# Design review: a minibinder against the putative HNH nuclease YajD

The starting design was a helical, 64-residue minibinder that sat against a mostly loop-built surface of YajD, a putative HNH nuclease from Clostridium.

Starting design: MEEMRRIMKQQSFKNLRKVALRVLRRKVGHSEEGDRAIEDFKRRFTSEEVFGELVEFFLEVFQL

Target: MGNRRMMECKSKNCYELTRNESGYCDLHLEEFETKEKERRKRFIERYNKENKYNKFYGSQKWKRLREYVLCRDNYLCQDCLKNNVIKEATEVHHIEKIRLAWDKRYDPDNCISLCSECHKKRDYEKR

Backbone model:
């Protein structure tokens, strides 16, 4: 039931009306194409970055390492244990963030089992 | 093991039982055998009178 409405061209200081889906009039299609190219470039860069980390955290190798670290740490939060408190671990935390030390992503010595609270605390302190 | 036993004995029975139950569930999973193990745990560790047994169970079964 909707018709494509007329709208003002998005180009600065342009007062032309357009029904183009881009929101730019025909006189400013080059500006649209430039901005669309930049948007696509940013999307691809973000997608590739997120895909790398999603692939890692979804990988069977990570899942096996995570379980190994939990078993090594007896499913107990190691920060709580250091303070003589027995609390279940639900997270495996990278001591050095993998964004800063990608080569250590599979190193069990770069992993520690933590409860939710201690995991958040370490993330905050390392920002 | 002696240090871990000491730490466990400092916990309340209620807290130690709760954590042991959660860790046990993660180790045995969700099967008929696993559910049986969970029910056996619940029947066995009902009060502070069995606190020492709970500590030893935790140390032995969870490989601490």
């Amino acid at each position: 039931m909707g018709n494509r409405r007329m709208m003002e061209c998005k180009s600065k200081n342009c007062y032309e009306l357009t029904r183009n889906e881009s929101g730019y009039c025909d006189l400013h299609l080059e500006e649209f194409e430039t901005k669309e190219k930049e948007r696509r470039k940013r999307f691809i860069e973000r997608y590739n970055k997120e895909n790398k980390y999603n692939k890692f955290y979804g990988s069977q190798k990570w899942k096996r390492l995570r379980e190994y670290v939990l078993c090594r740490d007896n499913y107990l939060c190691q920060d709580c244990l250091k303070n003589n408190v027995i609390k279940e671990a639900t997270e495996v935390h990278h001591i050095e963030k993998i964004r800063l030390a990608w080569d250590k992503r599979y190193d069990p010595d770069n992993c520690i089992s933590l409860c939710s609270e201690c995991h958040k605390k370490r993330d905050y302190e390392k920002r | 093991m002696e240090e871990m036993r000491r730490i466990m004995k400092q916990q309340s029975f209620k807290n130690l039982r709760k954590v042991a139950l959660r860790v046990l569930r993660r180790k045995v999973g969700h099967s008929e055998e696993g559910d049986r193990a969970i029910e056996d745990f619940k029947r066995r560790f009902t009060s502070e009178e069995v606190f020492g047994e709970l500590v030893e169970f935790f140390l032995e079964v969870f490989q601490l």

Every structure and binding change described here was computed for the variant concerned, and none was measured.

Binder Ile7, Met8, Val19 and Phe58 gathered around target Ile86, while binder Gln11 and Asn15 hydrogen-bonded to its backbone. Helix 1 also rested on target Leu81, and helix 2 ran past target Glu88 and Tyr75. All substitutions were in the binder, and each candidate was made from and compared with the running best, initially this design.

## Candidate 1: p.Phe51His and p.Phe62Leu

In helix 4, Phe51 had no consistent target contact and Phe62 only grazed target Asn74. The pair was predicted to strengthen binding greatly and was carried forward. Leu62 now packed against Asn74, while His51 remained off the interface. Leucine may have fitted better than the rigid ring, although this candidate did not separate the two substitutions.

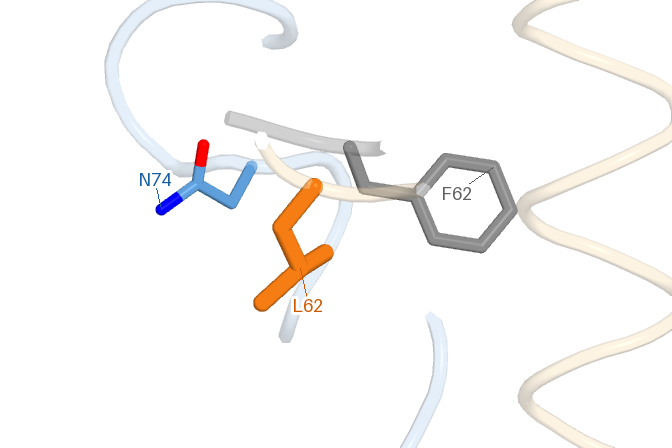
The p.Phe62Leu substitution beside target Asn74, with the old side chain gray, the new one orange and the target blue. Here and below, any dashes link polar atoms that lie close in one sampled model; the text goes by what most predictions agree on, which may be fewer bonds.

## Candidate 2: p.Gln11Met and p.Arg26Lys

Loop residue Gln11 hydrogen-bonded to the backbone of target Asn84 and Ile86. Arg26, in helix 2, lay on target Tyr75, formed a salt bridge with Glu88 and bonded to the Ala89 backbone. The candidate was expected to be a much weaker binder and was dropped. Only packing on Ile86 and Tyr75 survived at these positions, and binder Ile7 and Val19 also lost contacts. The missing polar links had probably helped seat the binder.

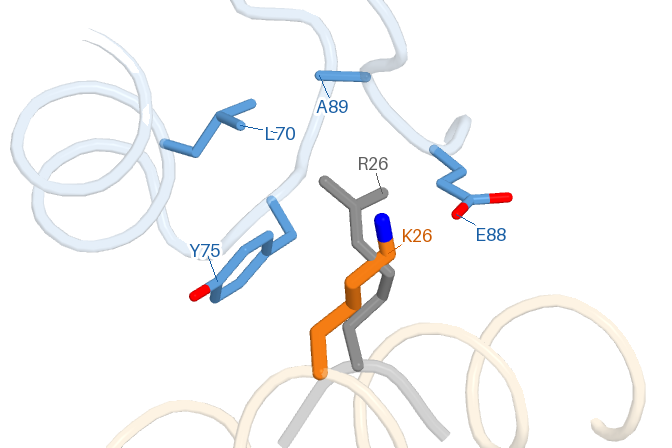
The p.Arg26Lys substitution with target Leu70, Tyr75, Glu88 and Ala89.

## Candidate 3: p.Gln11Asn and p.Phe58Met

Gln11 held the target backbone, and Phe58 in helix 4 brushed target Leu76 and Ile86. The predicted effect was strongly negative, so the running best stood. Asn11 kept the hydrogen bonds and added packing on target Val85, whereas Met58 made no lasting contact and binder Lys27 left target Tyr75. These modest changes did not readily explain so large a drop.

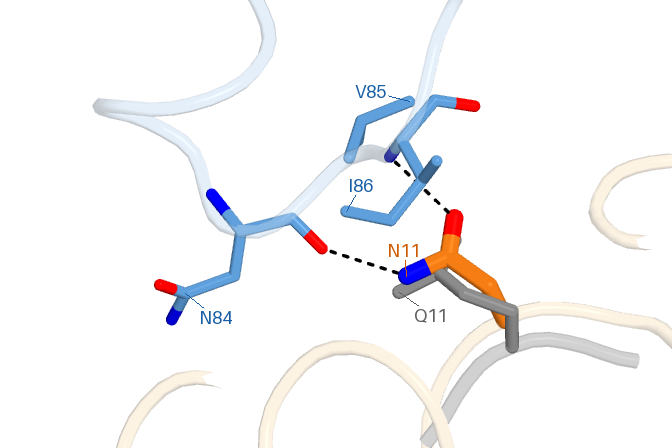
The p.Gln11Asn substitution with target Asn84, Val85 and Ile86.

## Candidate 4: p.Glu3Lys and p.Leu64Met

Neither Glu3 in helix 1 nor the terminal Leu64 reliably touched the target in the running best. The substitutions were expected to enhance affinity, and both were kept. Lys3 skimmed target Asn84, Met64 stayed free, and binder Ile7 lost its packing on target Leu81. The contacts offered no clear reason for the gain.

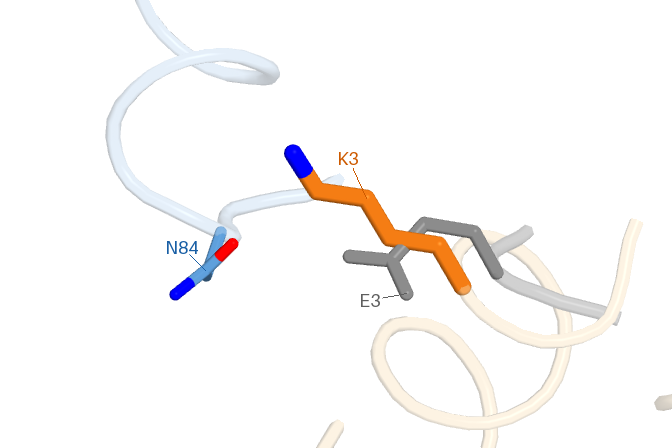
The p.Glu3Lys substitution near target Asn84.

## Candidate 5: p.Val19Asp and p.Arg22His

In helix 2, Val19 lay across target Ile86, Lys87 and Glu88, and Arg22 formed a salt bridge with Glu88. Binding was predicted to weaken sharply, and the pair was discarded. Both new residues hydrogen-bonded to Glu88, but Asp19 left Ile86 and binder Gln11 lost its bond to target Asn84. Putting a negative charge beside Glu88 while removing a positive one was a likely cost.

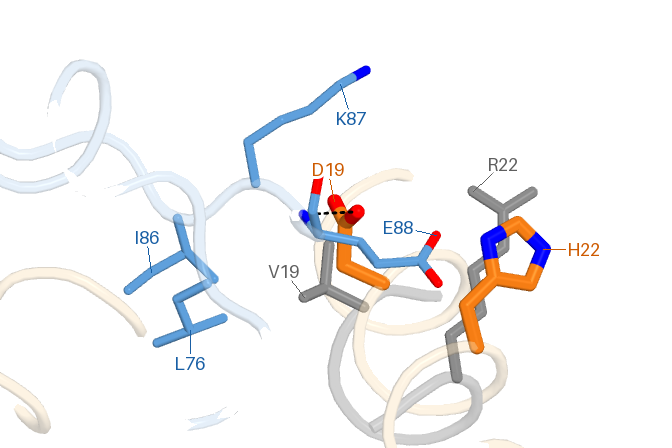
The p.Val19Asp and p.Arg22His substitutions with target Leu76, Ile86, Lys87 and Glu88.

## Candidate 6: p.Met4Leu, p.Lys18Arg and p.His30Asn

Met4 in helix 1 rested on target Leu81; Lys18 in helix 2 and loop residue His30 had no regular target partners. This candidate was expected to be a weaker binder and was not kept. Leu4 only lightly touched target Leu76, Leu81 and Ile86, and the other two stayed clear. Branched leucine may have lacked methionine's reach.

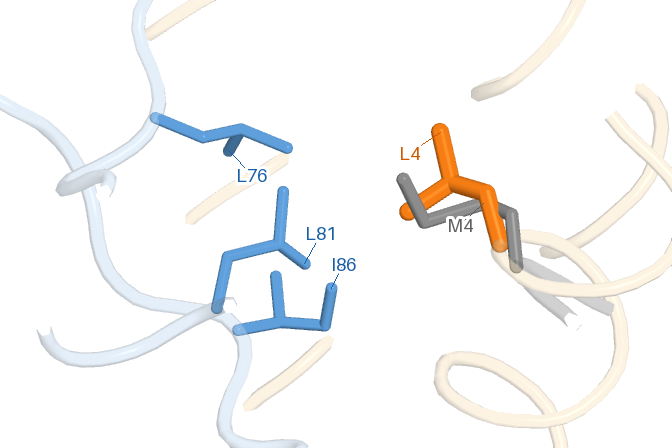
The p.Met4Leu substitution with target Leu76, Leu81 and Ile86.

## Candidate 7: p.Arg26Phe and p.Lys27Glu

Both helix 2 residues leaned on target Tyr75, with Arg26 also bonding to Glu88 and Ala89. Replacing them was expected to reduce affinity greatly, leaving the running best unchanged. Phe26 and Glu27 still met Tyr75, but the polar bonds were gone. Phenylalanine's inability to hydrogen-bond with Glu88 plausibly mattered, though the charge reversal at binder position 27 could also have contributed.

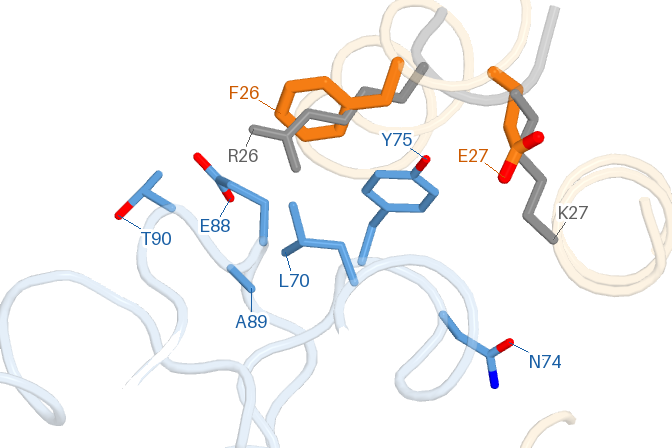
The p.Arg26Phe and p.Lys27Glu substitutions with target Asn74, Tyr75, Glu88 and Ala89.

## Candidate 8: p.Val23Arg and p.Leu62Phe

Val23 in helix 2 contacted target Tyr75, and Leu62 sat against Asn74 and Leu76. The pair had a large negative predicted effect and was set aside. Arg23 kept Tyr75 and bonded to the Asn74 backbone, but Phe62 disengaged, and binder Val19 and Lys27 lost packing. The bulkier side chains may have disturbed a close fit.

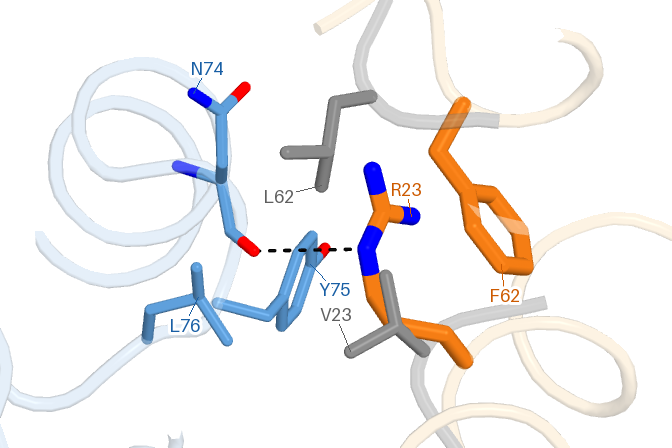
The p.Val23Arg and p.Leu62Phe substitutions with target Asn74, Tyr75 and Leu76.

## Candidate 9: p.Ile7His and p.Phe58Gly

Ile7 in helix 1 packed against target Asn84 and Ile86, while Phe58 grazed Leu76 and Ile86. The substitutions were predicted to weaken binding severely and were rejected. The binder could not be placed reliably, so its contacts were unknown. Histidine may have been too polar beside Ile86, and glycine may have destabilized helix 4.

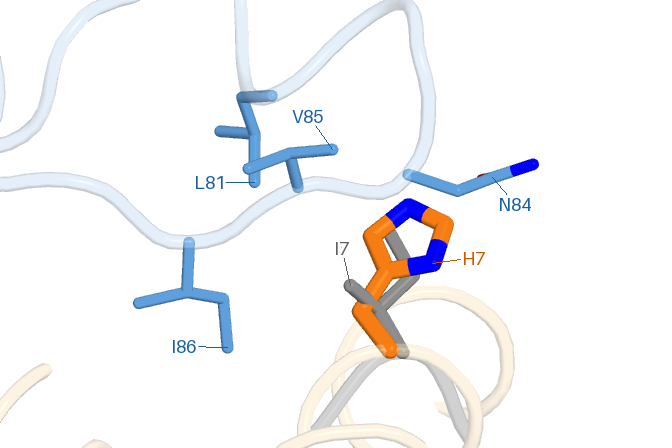
The p.Ile7His substitution with target Leu81, Asn84, Val85 and Ile86.

## Candidate 10: p.Val19Thr and p.Val23Ile

Val19 covered target Ile86 through Glu88, and Val23 met Tyr75. The predicted effect was negative, and both valines stayed. Thr19 no longer reached Glu88, while Ile23 and binder Met4 gained target Leu76. The extra packing may not have offset placing a hydroxyl group where a methyl had been.

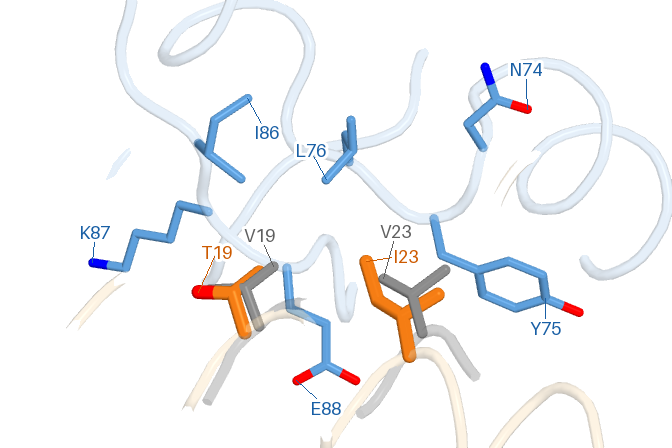
The p.Val19Thr and p.Val23Ile substitutions with target Tyr75, Leu76, Ile86, Lys87 and Glu88.

## Candidate 11: p.Gln11Val and p.Val23Met

Gln11 bonded to the backbone of target Asn84 and Ile86, and Val23 touched Tyr75. Expected to be a far weaker binder, this candidate went no further. No dependable binding arrangement emerged. Valine's side chain cannot make glutamine's hydrogen bonds, a plausible cause, although the longer Met23 may also have interfered.

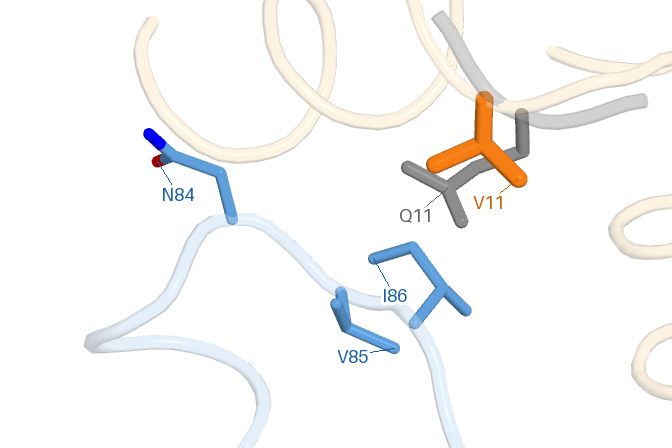
The p.Gln11Val substitution with target Asn84, Val85 and Ile86.

## Candidate 12: p.Ile7Val and p.Leu62Phe

Ile7 lay against target Asn84 and Ile86, and Leu62 against Asn74 and Leu76. Affinity was expected to fall steeply, so neither substitution was retained. Val7 kept the same partners, while Phe62 held Asn74 but lost Leu76. This fitted a preference for leucine at binder position 62, though the smaller Val7 may also have packed less snugly.

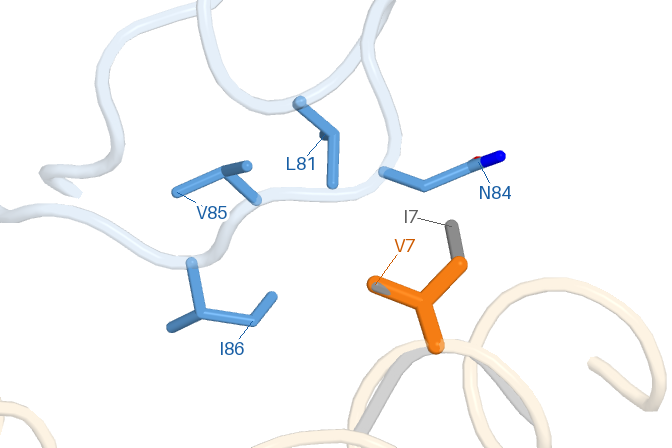
The p.Ile7Val substitution with target Leu81, Asn84, Val85 and Ile86.

## Candidate 13: p.Val23Arg, p.Arg26Leu and p.Leu62Phe

Val23 and Arg26 shared target Tyr75, Arg26 also engaged Glu88 and Ala89, and Leu62 touched Asn74 and Leu76. The predicted effect was heavily negative, and the running best held. The binder's placement was too uncertain to assign contacts. Added bulk near Asn74 and the loss of a polar partner for Glu88 were possible causes.

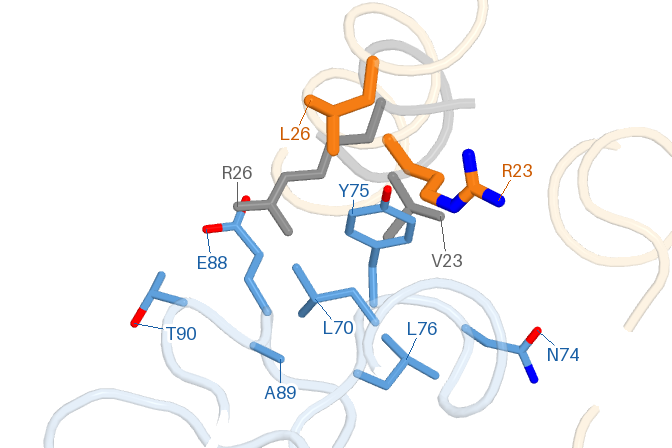
The p.Arg26Leu and p.Val23Arg substitutions with target Asn74, Tyr75, Leu76 and Glu88.

## Candidate 14: p.Met4Leu and p.Asn15Asp

Met4 contacted target Leu81, and Asn15 in helix 2 bonded to the Ile86 backbone. The pair was predicted to weaken binding and was dropped. Leu4 again made only glancing contacts, Asp15 lost the bond, and binder Gln11 released target Asn84. Unlike asparagine, charged aspartate has no side-chain hydrogen to donate, which probably explained its lost bond.

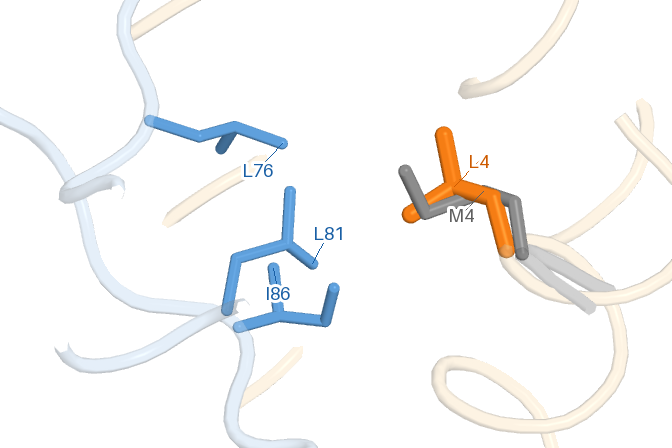
The p.Met4Leu substitution beside target Leu76, Leu81 and Ile86.

## Candidate 15: p.Val19Arg and p.Phe58Gly

Val19 spanned target Ile86 through Glu88, and Phe58 lightly met Leu76 and Ile86. The candidate was expected to bind much more weakly and was discarded. It yielded no trustworthy bound position. Arginine may have been too large and charged for valine's place, while removing the Phe58 ring could have loosened the binder's core.

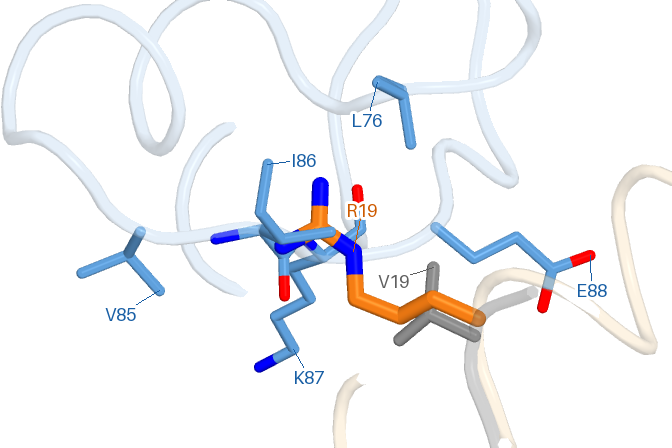
The p.Val19Arg substitution, with the variant laid onto the earlier design's pose, beside target Leu76 and Val85 through Glu88.

## Candidate 16: p.Gln11Met and p.Asn15Phe

Both original amides bonded to the backbone of target Ile86, and Gln11 also to that of Asn84. Their replacement was expected to reduce affinity markedly and was not adopted. Met11 merely packed against Ile86, Phe15 found no stable partner, and binder Val19 lost Ile86 and Lys87. New hydrogen bonds from binder Lys3 and Lys27 apparently could not replace the hold on the target backbone.

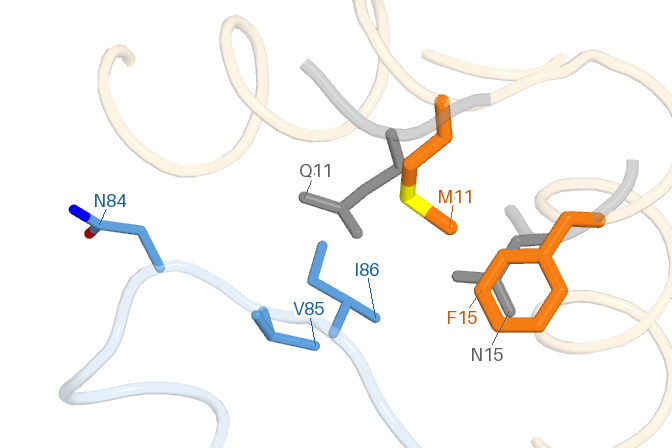
The p.Gln11Met and p.Asn15Phe substitutions with target Asn84, Val85 and Ile86.

## Candidate 17: p.Met8Leu, p.Arg26His and p.His30Tyr

Met8 in helix 1 rested on target Ile86, Arg26 engaged Tyr75, Glu88 and Ala89, and His30 made no persistent contact. The trio was predicted to strengthen binding and became the running best. Leu8 kept Ile86, and Tyr30 stayed off the interface. His26 gave up the salt bridge and the Ala89 bond, but still lay on Tyr75 and hydrogen-bonded to Glu88.

Elsewhere, binder Ile7 traded target Ile86 for Leu81, binder Val23 and Lys27 left Tyr75, and Lys27 bonded to target Asn74. Histidine may have suited the site by combining a ring with a polar group, but no single substitution could be credited.

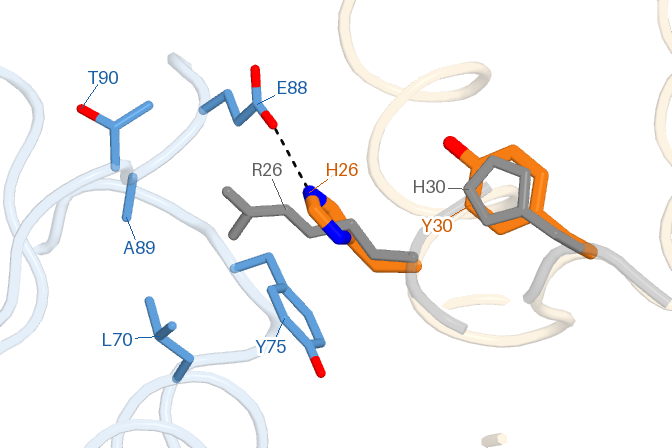
The p.Arg26His and p.His30Tyr substitutions with target Leu70, Tyr75, Glu88, Ala89 and Thr90.

## The final design and what the predictions favored

Candidate 17 was the overall best, with a confidently modelled interface and much stronger predicted binding than the start. It carried p.Glu3Lys, p.Met8Leu, p.Arg26His, p.His30Tyr, p.Phe51His, p.Phe62Leu and p.Leu64Met.

Final design: MEKMRRILKQQSFKNLRKVALRVLRHKVGYSEEGDRAIEDFKRRFTSEEVHGELVEFFLEVLQM

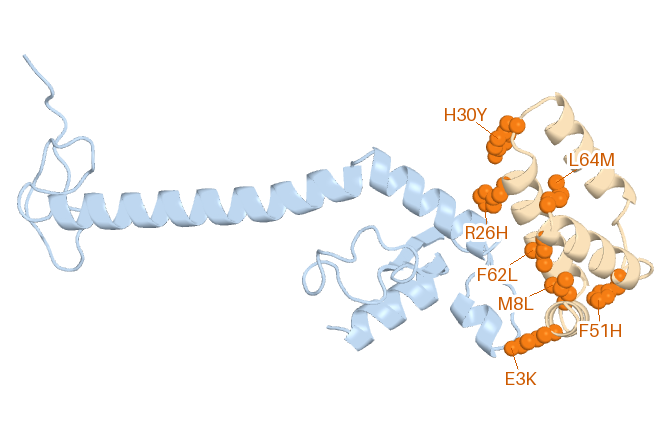
The final complex, with the target pale blue, the binder pale orange and side chains that differ from the start as orange spheres.

Because substitutions always came in groups, preferences at single positions remained inferences. The predictions favored amides at binder Gln11 and Asn15 to hydrogen-bond with the target backbone around Ile86. Around them, they favored hydrophobic binder side chains: Met4 and Ile7 toward target Leu81, Leu8, Val19 and Phe58 on Ile86, and Leu62 against Asn74. Target Glu88 was best served by polar partners, with arginine at binder position 22 and histidine or arginine at 26, where either also packed against Tyr75. A compact Val23 and a Lys27 able to reach target Asn74 completed the binder's face.

The predictions argued against hydrophobic replacements at binder positions 11 and 15, acidic residues at 15, 19 or 27, larger side chains at 23, purely nonpolar ones at 26, glycine at 58 and phenylalanine at 62. Even conservative changes at 4, 7, 11 and 19 accompanied weaker predicted binding, suggesting that shape mattered there as well as chemistry.